# A helical minibinder against a YbjN domain protein

The starting design is a 69-residue minibinder that rests its first and third helices against a YbjN domain-containing protein from an Alphaproteobacteria bacterium.

Target: MVSRTEIVEKGLNPLDSVEEILSEQNWVFDRTDDDCLTVQVKGRTCNYRLFFIWQKNLSAMQFTCEYDMAVRSENMVLASSSLMDMNEESWMGHFEIARKTHIPAYRQTCLMKGYEFHECSAYFEDLIDISLAHCERFYPVFHLLSCMQPANSEHLSLALMETAGES

Starting design: MKFSEEEVEALRELLELLFEDEYEDGDEDDEDFIESEIDSFLDQLLSVDSFSELVRLIIKIANFLFFIS

Modelled complex:
């Protein structure tokens, strides 16, 4: 690896590679500053919000894929147990639920040391595809945790989950 | 747990989401197999005794489908 420090030494920003991929695929993104890029993606199951945060001092890219839902407060204990089960089988990245918002997300931190700029494009394309696939895989879990009331066994509660009209 | 007809249909729809890539990528002969697998998993979901068991079983199904894909 002749050039593993070239990104850092040359002052290159791997978000420029992400931006190139998104532009080539005609995705809409917002480069909010030099170190942060956000994307709205319509998936099969829900709308996702992707965050790329470049940590220059760590040479690391922090990637987050947020679901468009919030786990019900009464389901947070079960949700925590469920996270353990989901993450145990995950070969890459992990799921978490934000403590303040209860929004579930998939997260992956990528160390960029030793990467040349042209290698980043393929890597981030795969990361996006893998992360969306993971999120789609577990959407039904977070959907249930967002909509179903554990103390309510009424038949209508699951139907209300489908309409997203439950409280 | 007892489920209404609406709840059974909603659970079937959730299962169909888990199999969606299989429908789009599979050949036509695989559609009967996929529908048979959905029916089998639905029967298991309808047999659970609690919401936590329902969630745990859905996680197992999702992991199974990922493992075989």

On binder helix 1, Leu14, Leu17 and Leu18 cover a patch around target Pro140, while Glu20 and Asp21 form salt bridges with target Arg44. Helix 3 runs from Phe51, against target Leu78 and Met148, to Phe66, against target Arg137. All structures and outcomes here are computed, not measured.

## Around target Pro140 and Leu144

Step 1. What happens with L18I on helix 1 and L54H on helix 3?

Prediction: Computed binding goes down. Ile18 adds a backbone hydrogen bond to target Arg44, but the more polar His54 only grazes target Leu144, which leucine covered. The binder shifts, and its Leu14 also leaves that residue.

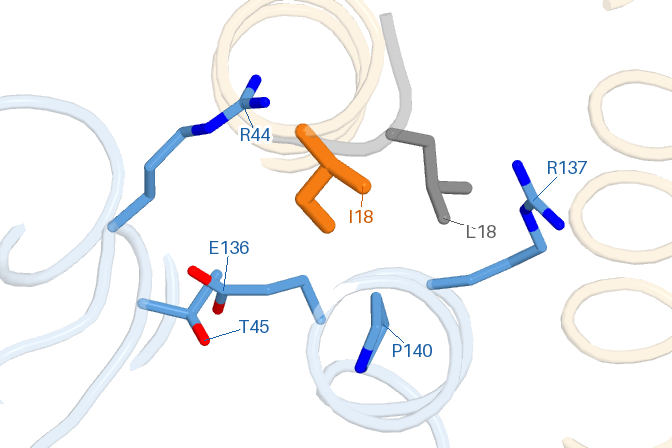
L18I, with the old side chain gray, the new one orange, and target Arg44, Thr45, Glu136 and Pro140 blue. Throughout, dashed lines are the polar contacts of just the one model drawn; the text counts only contacts that most of the models share.

Step 2. How do E6Y and E7S, early in helix 1, fare?

Prediction: The design ranks lower. Neither glutamate had a steady partner; Tyr6 finds none, and Ser7 just brushes target Cys147 and Met148. The binder shifts and loses helix 1 contacts, for no evident local reason.

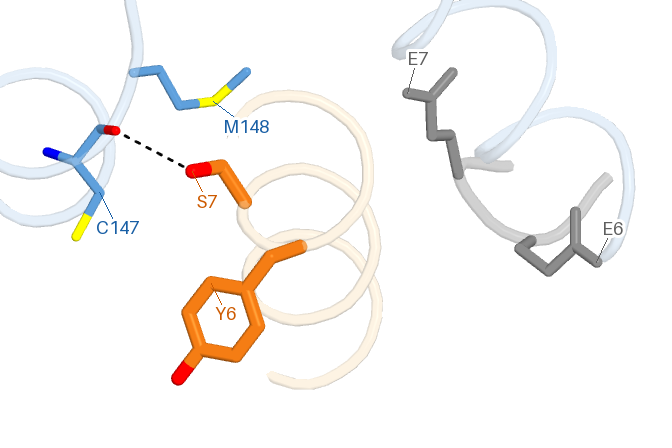
E7S and E6Y with target Cys147 and Met148, the old binder overlaid on the new pose.

Step 3. What about K2R, in the opening loop, with L54I?

Prediction: The pair is predicted to weaken binding. Position 2 stays off the target, while Ile54 loosens contact with target Leu144 and the binder moves. Isoleucine's branching near the backbone may fit less well.

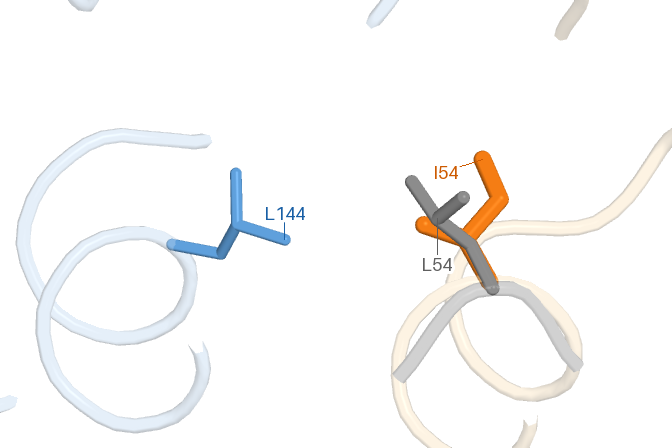
L54I beside target Leu144.

Step 4. What follows from V55F and A62Y on helix 3?

Prediction: Computed binding goes down sharply. Phe55 extends beyond target Leu78 to Val141, Leu144 and Leu145, and position 62 trades target Phe138 for Pro140. The binder is displaced, suggesting that one or both rings crowd the interface.

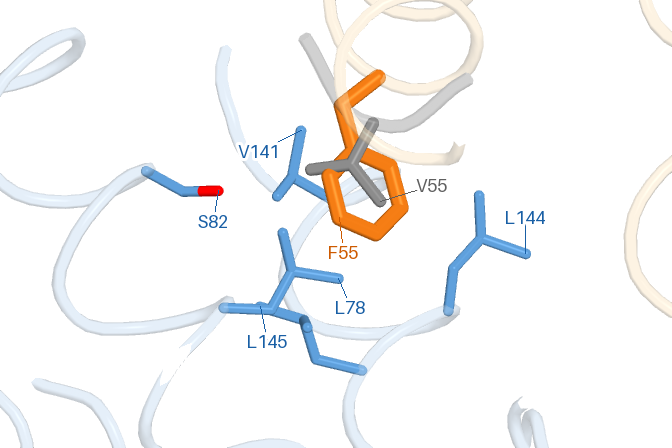
V55F among target Leu78, Val141, Leu144 and Leu145.

Step 5. How does L18Q with F51L compare?

Prediction: It is predicted to bind worse. Polar Gln18 only skims target Pro140, and the smaller Leu51 keeps target Leu78 and Met148 but loses Leu144 and Pro150. Both helices give up nonpolar contact as the binder shifts.

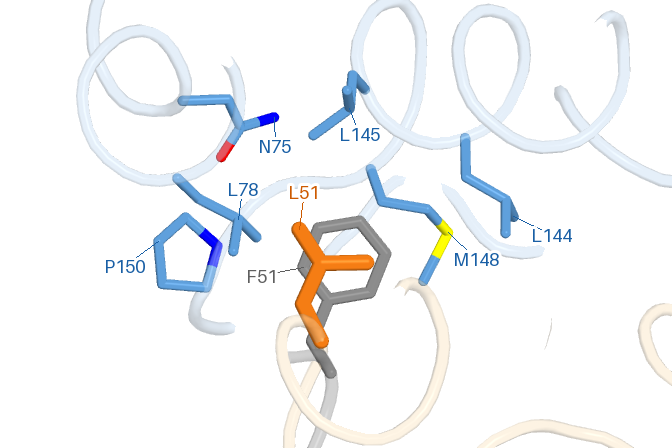
F51L with target Leu78, Leu144, Met148 and Pro150.

## From target Met148 to Arg137

Step 6. What do A10M on helix 1 and S52A on helix 3 do?

Prediction: Computed binding goes up, and this becomes the running best. Met10 reaches target His143 and Met148, where alanine had no steady contact, while Ala52 stays against target Leu78. Either the longer reach or the less polar neighbor for that leucine could help.

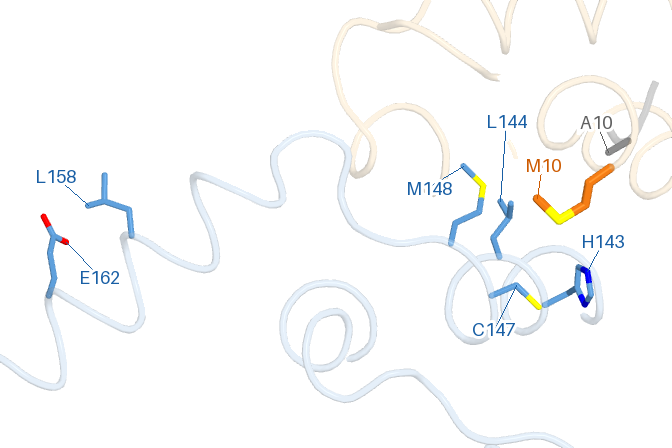
A10M near target His143, Leu144, Cys147 and Met148.

Step 7. What is the effect of L14G and I58A?

Prediction: They are predicted to be harmful. Gly14 gives up leucine's hold on target Tyr139, Pro140, His143 and Leu144, and Ala58 keeps target Val141 but loses Pro140. The binder shifts, perhaps because the interface is hollowed out.

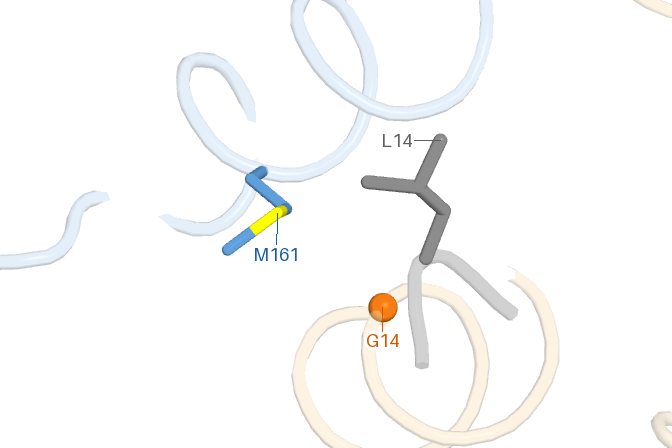
L14G with target Met161, the old binder overlaid on the new pose.

Step 8. How do L11M and F66L, near opposite ends of the chain, fare?

Prediction: The design ranks lower. Position 11 moves from grazing target Leu144 to meeting Ser157, and Leu66 keeps target Arg137 while adding His134. Binder Leu14 loses target Pro140 and Leu144, which may outweigh those gains.

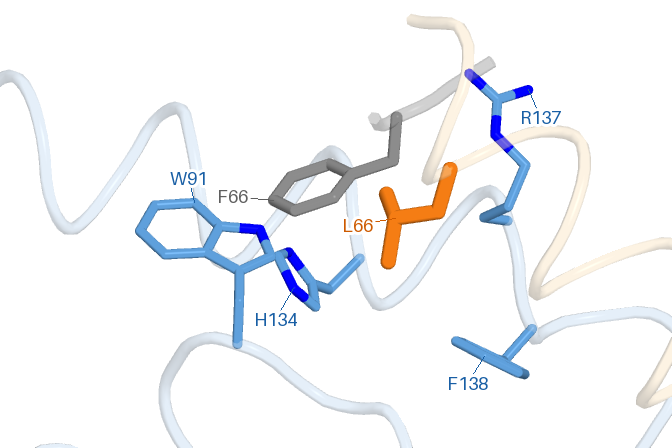
F66L with target Trp91, His134, Arg137 and Phe138.

Step 9. What comes of L18F and A62H?

Prediction: Computed binding goes down. Phe18 meets target Pro140 as leucine did, and His62 adds target Arg137 to Phe138. Binder Ile58 loses target Pro140 and Val141, so the added bulk may lift helix 3.

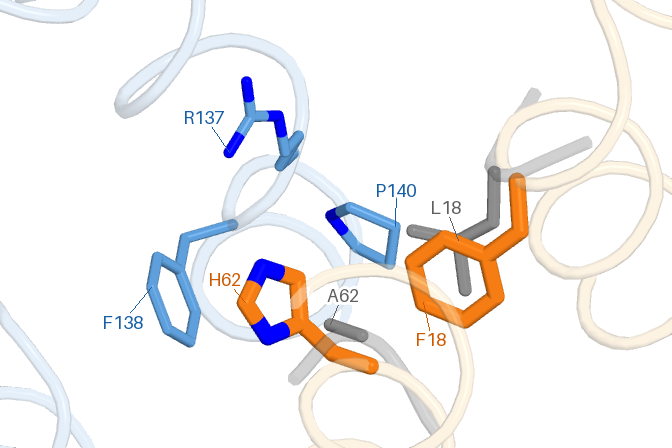
A62H and L18F with target Arg137, Phe138 and Pro140.

Step 10. What about M10L with L54W?

Prediction: The design is predicted to bind far worse. Leu10 keeps target Met148 but loses His143, and Trp54 trades target Leu144 for Met148. Tryptophan may be too bulky, though these contacts hardly explain so large a drop.

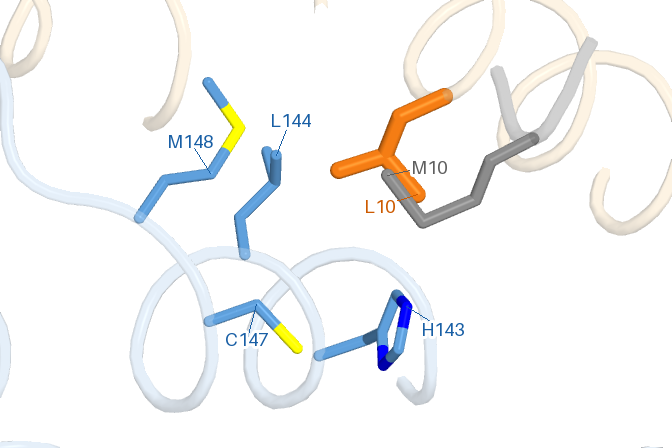
M10L near target His143, Leu144, Cys147 and Met148.

Step 11. How does M10D with I58L compare?

Prediction: It ranks about the same and is not kept. Short, charged Asp10 loses target His143 and Met148, while Leu58 preserves nonpolar contact with target Pro140 and Val141. Methionine's contacts may be dispensable, or offset by gains elsewhere.

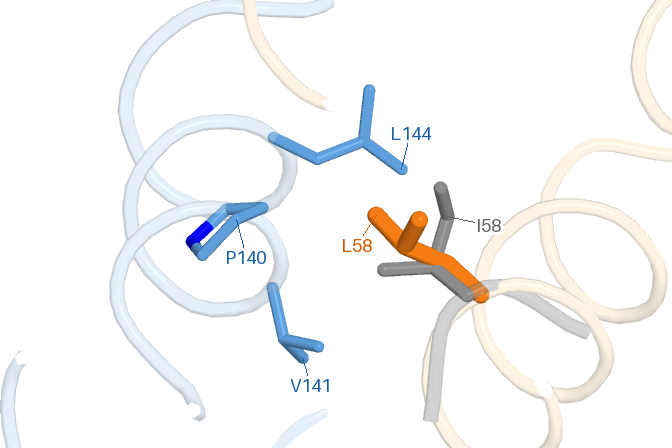
I58L with target Pro140, Val141 and Leu144.

Step 12. What do I58M and F66H on helix 3 do?

Prediction: They are predicted to strengthen binding, and both join the running best. Met58 keeps target Pro140 and Val141 and adds Leu144, while His66 stays against target Arg137. Flexible methionine may fill the nonpolar patch better, though neither change is tested alone.

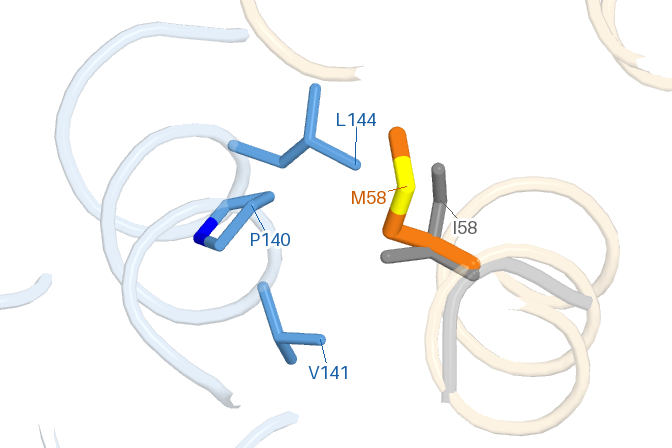
I58M with target Pro140, Val141 and Leu144.

## The central patch and its flanking loops

Step 13. What follows from L14E and F51L?

Prediction: Computed binding goes down steeply. Glu14 leaves the patch around target Pro140, Leu51 retains only target Leu78, Met148 and Pro150, and the binder shifts. A charge is plausibly costly to bury where Leu14 sat.

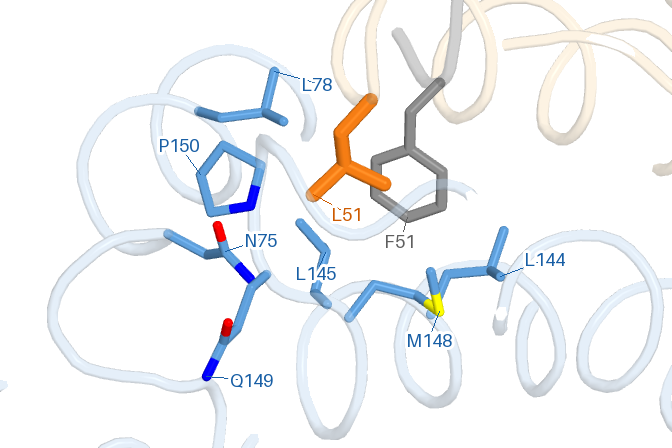
F51L with target Asn75, Leu78, Leu144, Met148 and Pro150.

Step 14. How do M10G and L54Q fare?

Prediction: They are predicted to be roughly harmless, but are not kept. Gly10 loses target His143 and Met148, and Gln54 only brushes target Leu144. Binder Met1 and Phe3 move onto target Met148 and Leu144 respectively, possibly compensating.

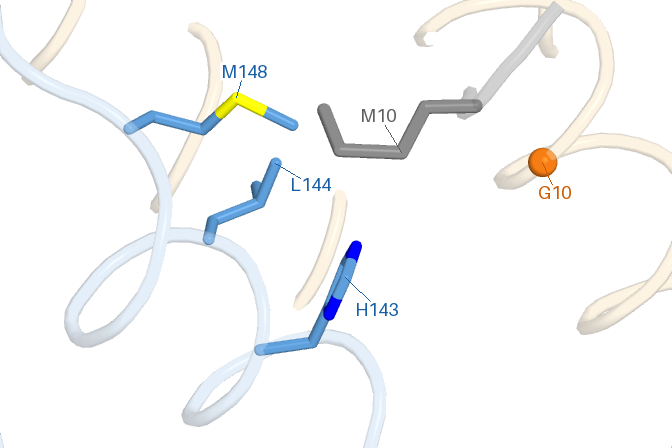
M10G with target His143, Leu144 and Met148.

Step 15. What is the effect of F51I and H66Q?

Prediction: Computed binding holds about level, and the running best stands. Ile51 leaves target Leu78 and Leu144 but stays on the Met148 loop and gains a backbone hydrogen bond to target Glu154. Gln66 remains against target Arg137, adding a hydrogen bond. Polar gains may balance lost packing.

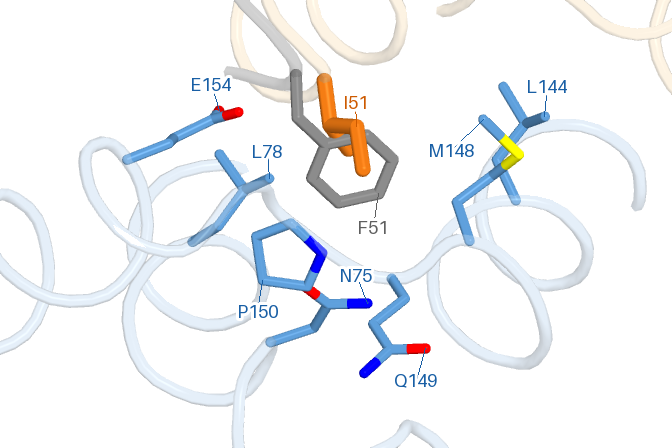
F51I with target Leu78, Met148, Gln149, Pro150 and Glu154.

Step 16. What about L14I and L17M on helix 1?

Prediction: The design ranks lower. Ile14 loses target Tyr139, and Met17 keeps target Thr45 and Tyr139 but lacks the backbone hydrogen bond to Arg44. Both remain nonpolar, so shape may matter here.

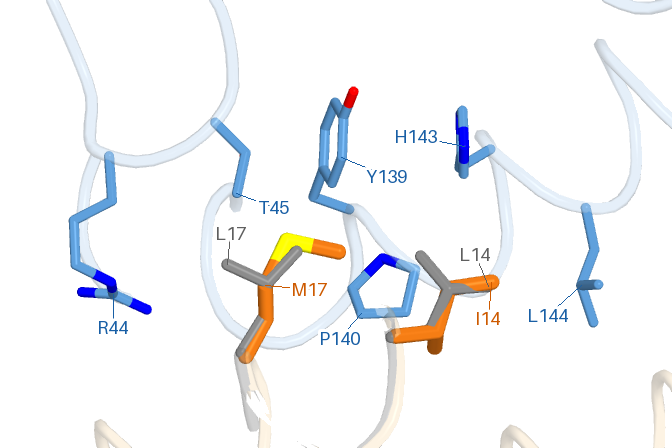
L14I and L17M with target Arg44, Thr45, Tyr139 and Pro140.

Step 17. How does L14A with L18F compare?

Prediction: It ranks about level and is not carried forward. Ala14 retains only target Leu144, and Phe18 keeps target Pro140 but loses Arg137. Binder Leu11 settles onto target Leu144 and Met148, perhaps making up for the smaller side chain.

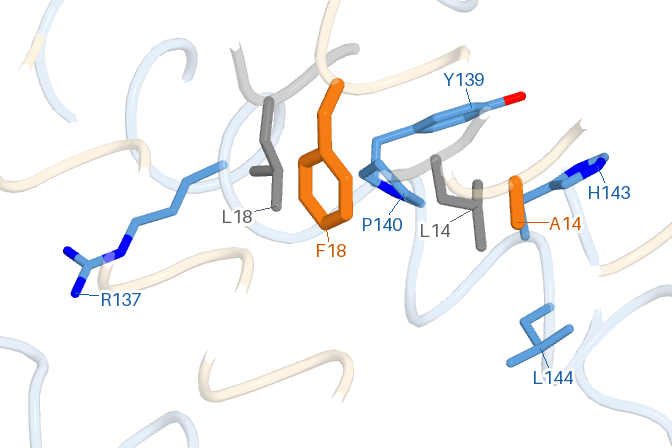
L14A and L18F with target Arg137, Pro140 and Leu144.

Step 18. What comes of L54S and M58Q?

Prediction: They are predicted to weaken binding greatly. Ser54 loses target Met148 and scarcely reaches Leu144. Gln58 keeps methionine's neighbors, but sets a polar amide against nonpolar side chains, probably without replacing its hydrogen bonds to water.

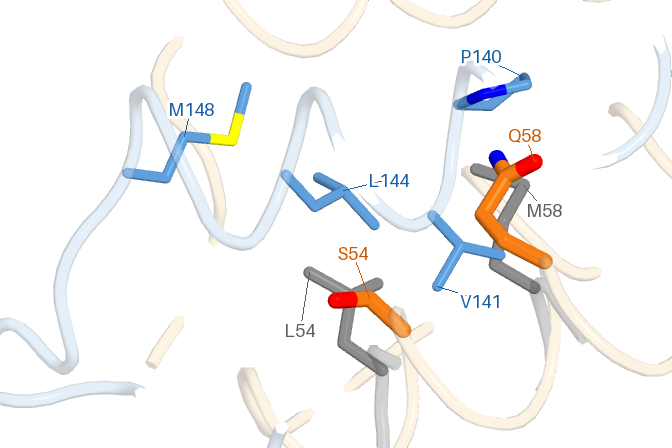
M58Q and L54S with target Pro140, Val141, Leu144 and Met148.

Step 19. What happens with D21I and F51L?

Prediction: The design ranks higher and becomes the running best. Position 21 exchanges its salt bridge to target Arg44 for contact with target Glu136, while Leu51 narrows its reach to target Leu78, Met148 and Pro150. Removing a negative charge near that glutamate may help. F51L also appears in pairs that rank lower, so its own effect is unclear.

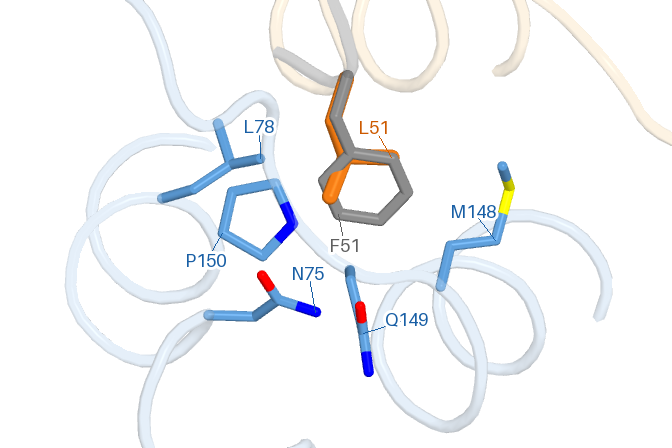
F51L with target Leu78, Met148 and Pro150, the old binder overlaid on the new pose.

## The whole interface

The overall best carries A10M, D21I, F51L, S52A, I58M and F66H, and is predicted to bind far better than the start, with a confidently modelled interface.

Final design: MKFSEEEVEMLRELLELLFEIEYEDGDEDDEDFIESEIDSFLDQLLSVDSLAELVRLMIKIANFLHFIS

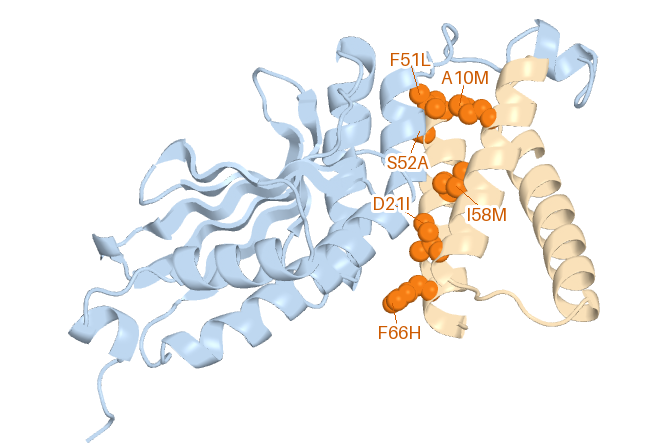
The final complex, with the target pale blue, the binder pale orange, and side chains that differ from the start as orange spheres.

Because changes come in pairs, preferences at single positions are inferences. The predictions favor a nonpolar face over target Pro140, Val141 and Leu144 and their surroundings, carried by binder Leu14, Leu17, Leu18, Leu54 and Met58. Binder Val55, Ile59 and a small Ala62 extend it along helix 3.

The edges appear more tolerant. The favored binder has Met10 by target Met148, Ile21 by target Glu136, and Leu51 and Ala52 by target Leu78, while histidine or glutamine at binder position 66 suits target Arg137.

The predictions disfavor designs with glutamate or glycine at binder position 14, polar residues at both 54 and 58, or large rings at 54, 55 or 62. Smaller or polar residues in the center appear tolerable mainly when neighboring nonpolar side chains take over their contacts.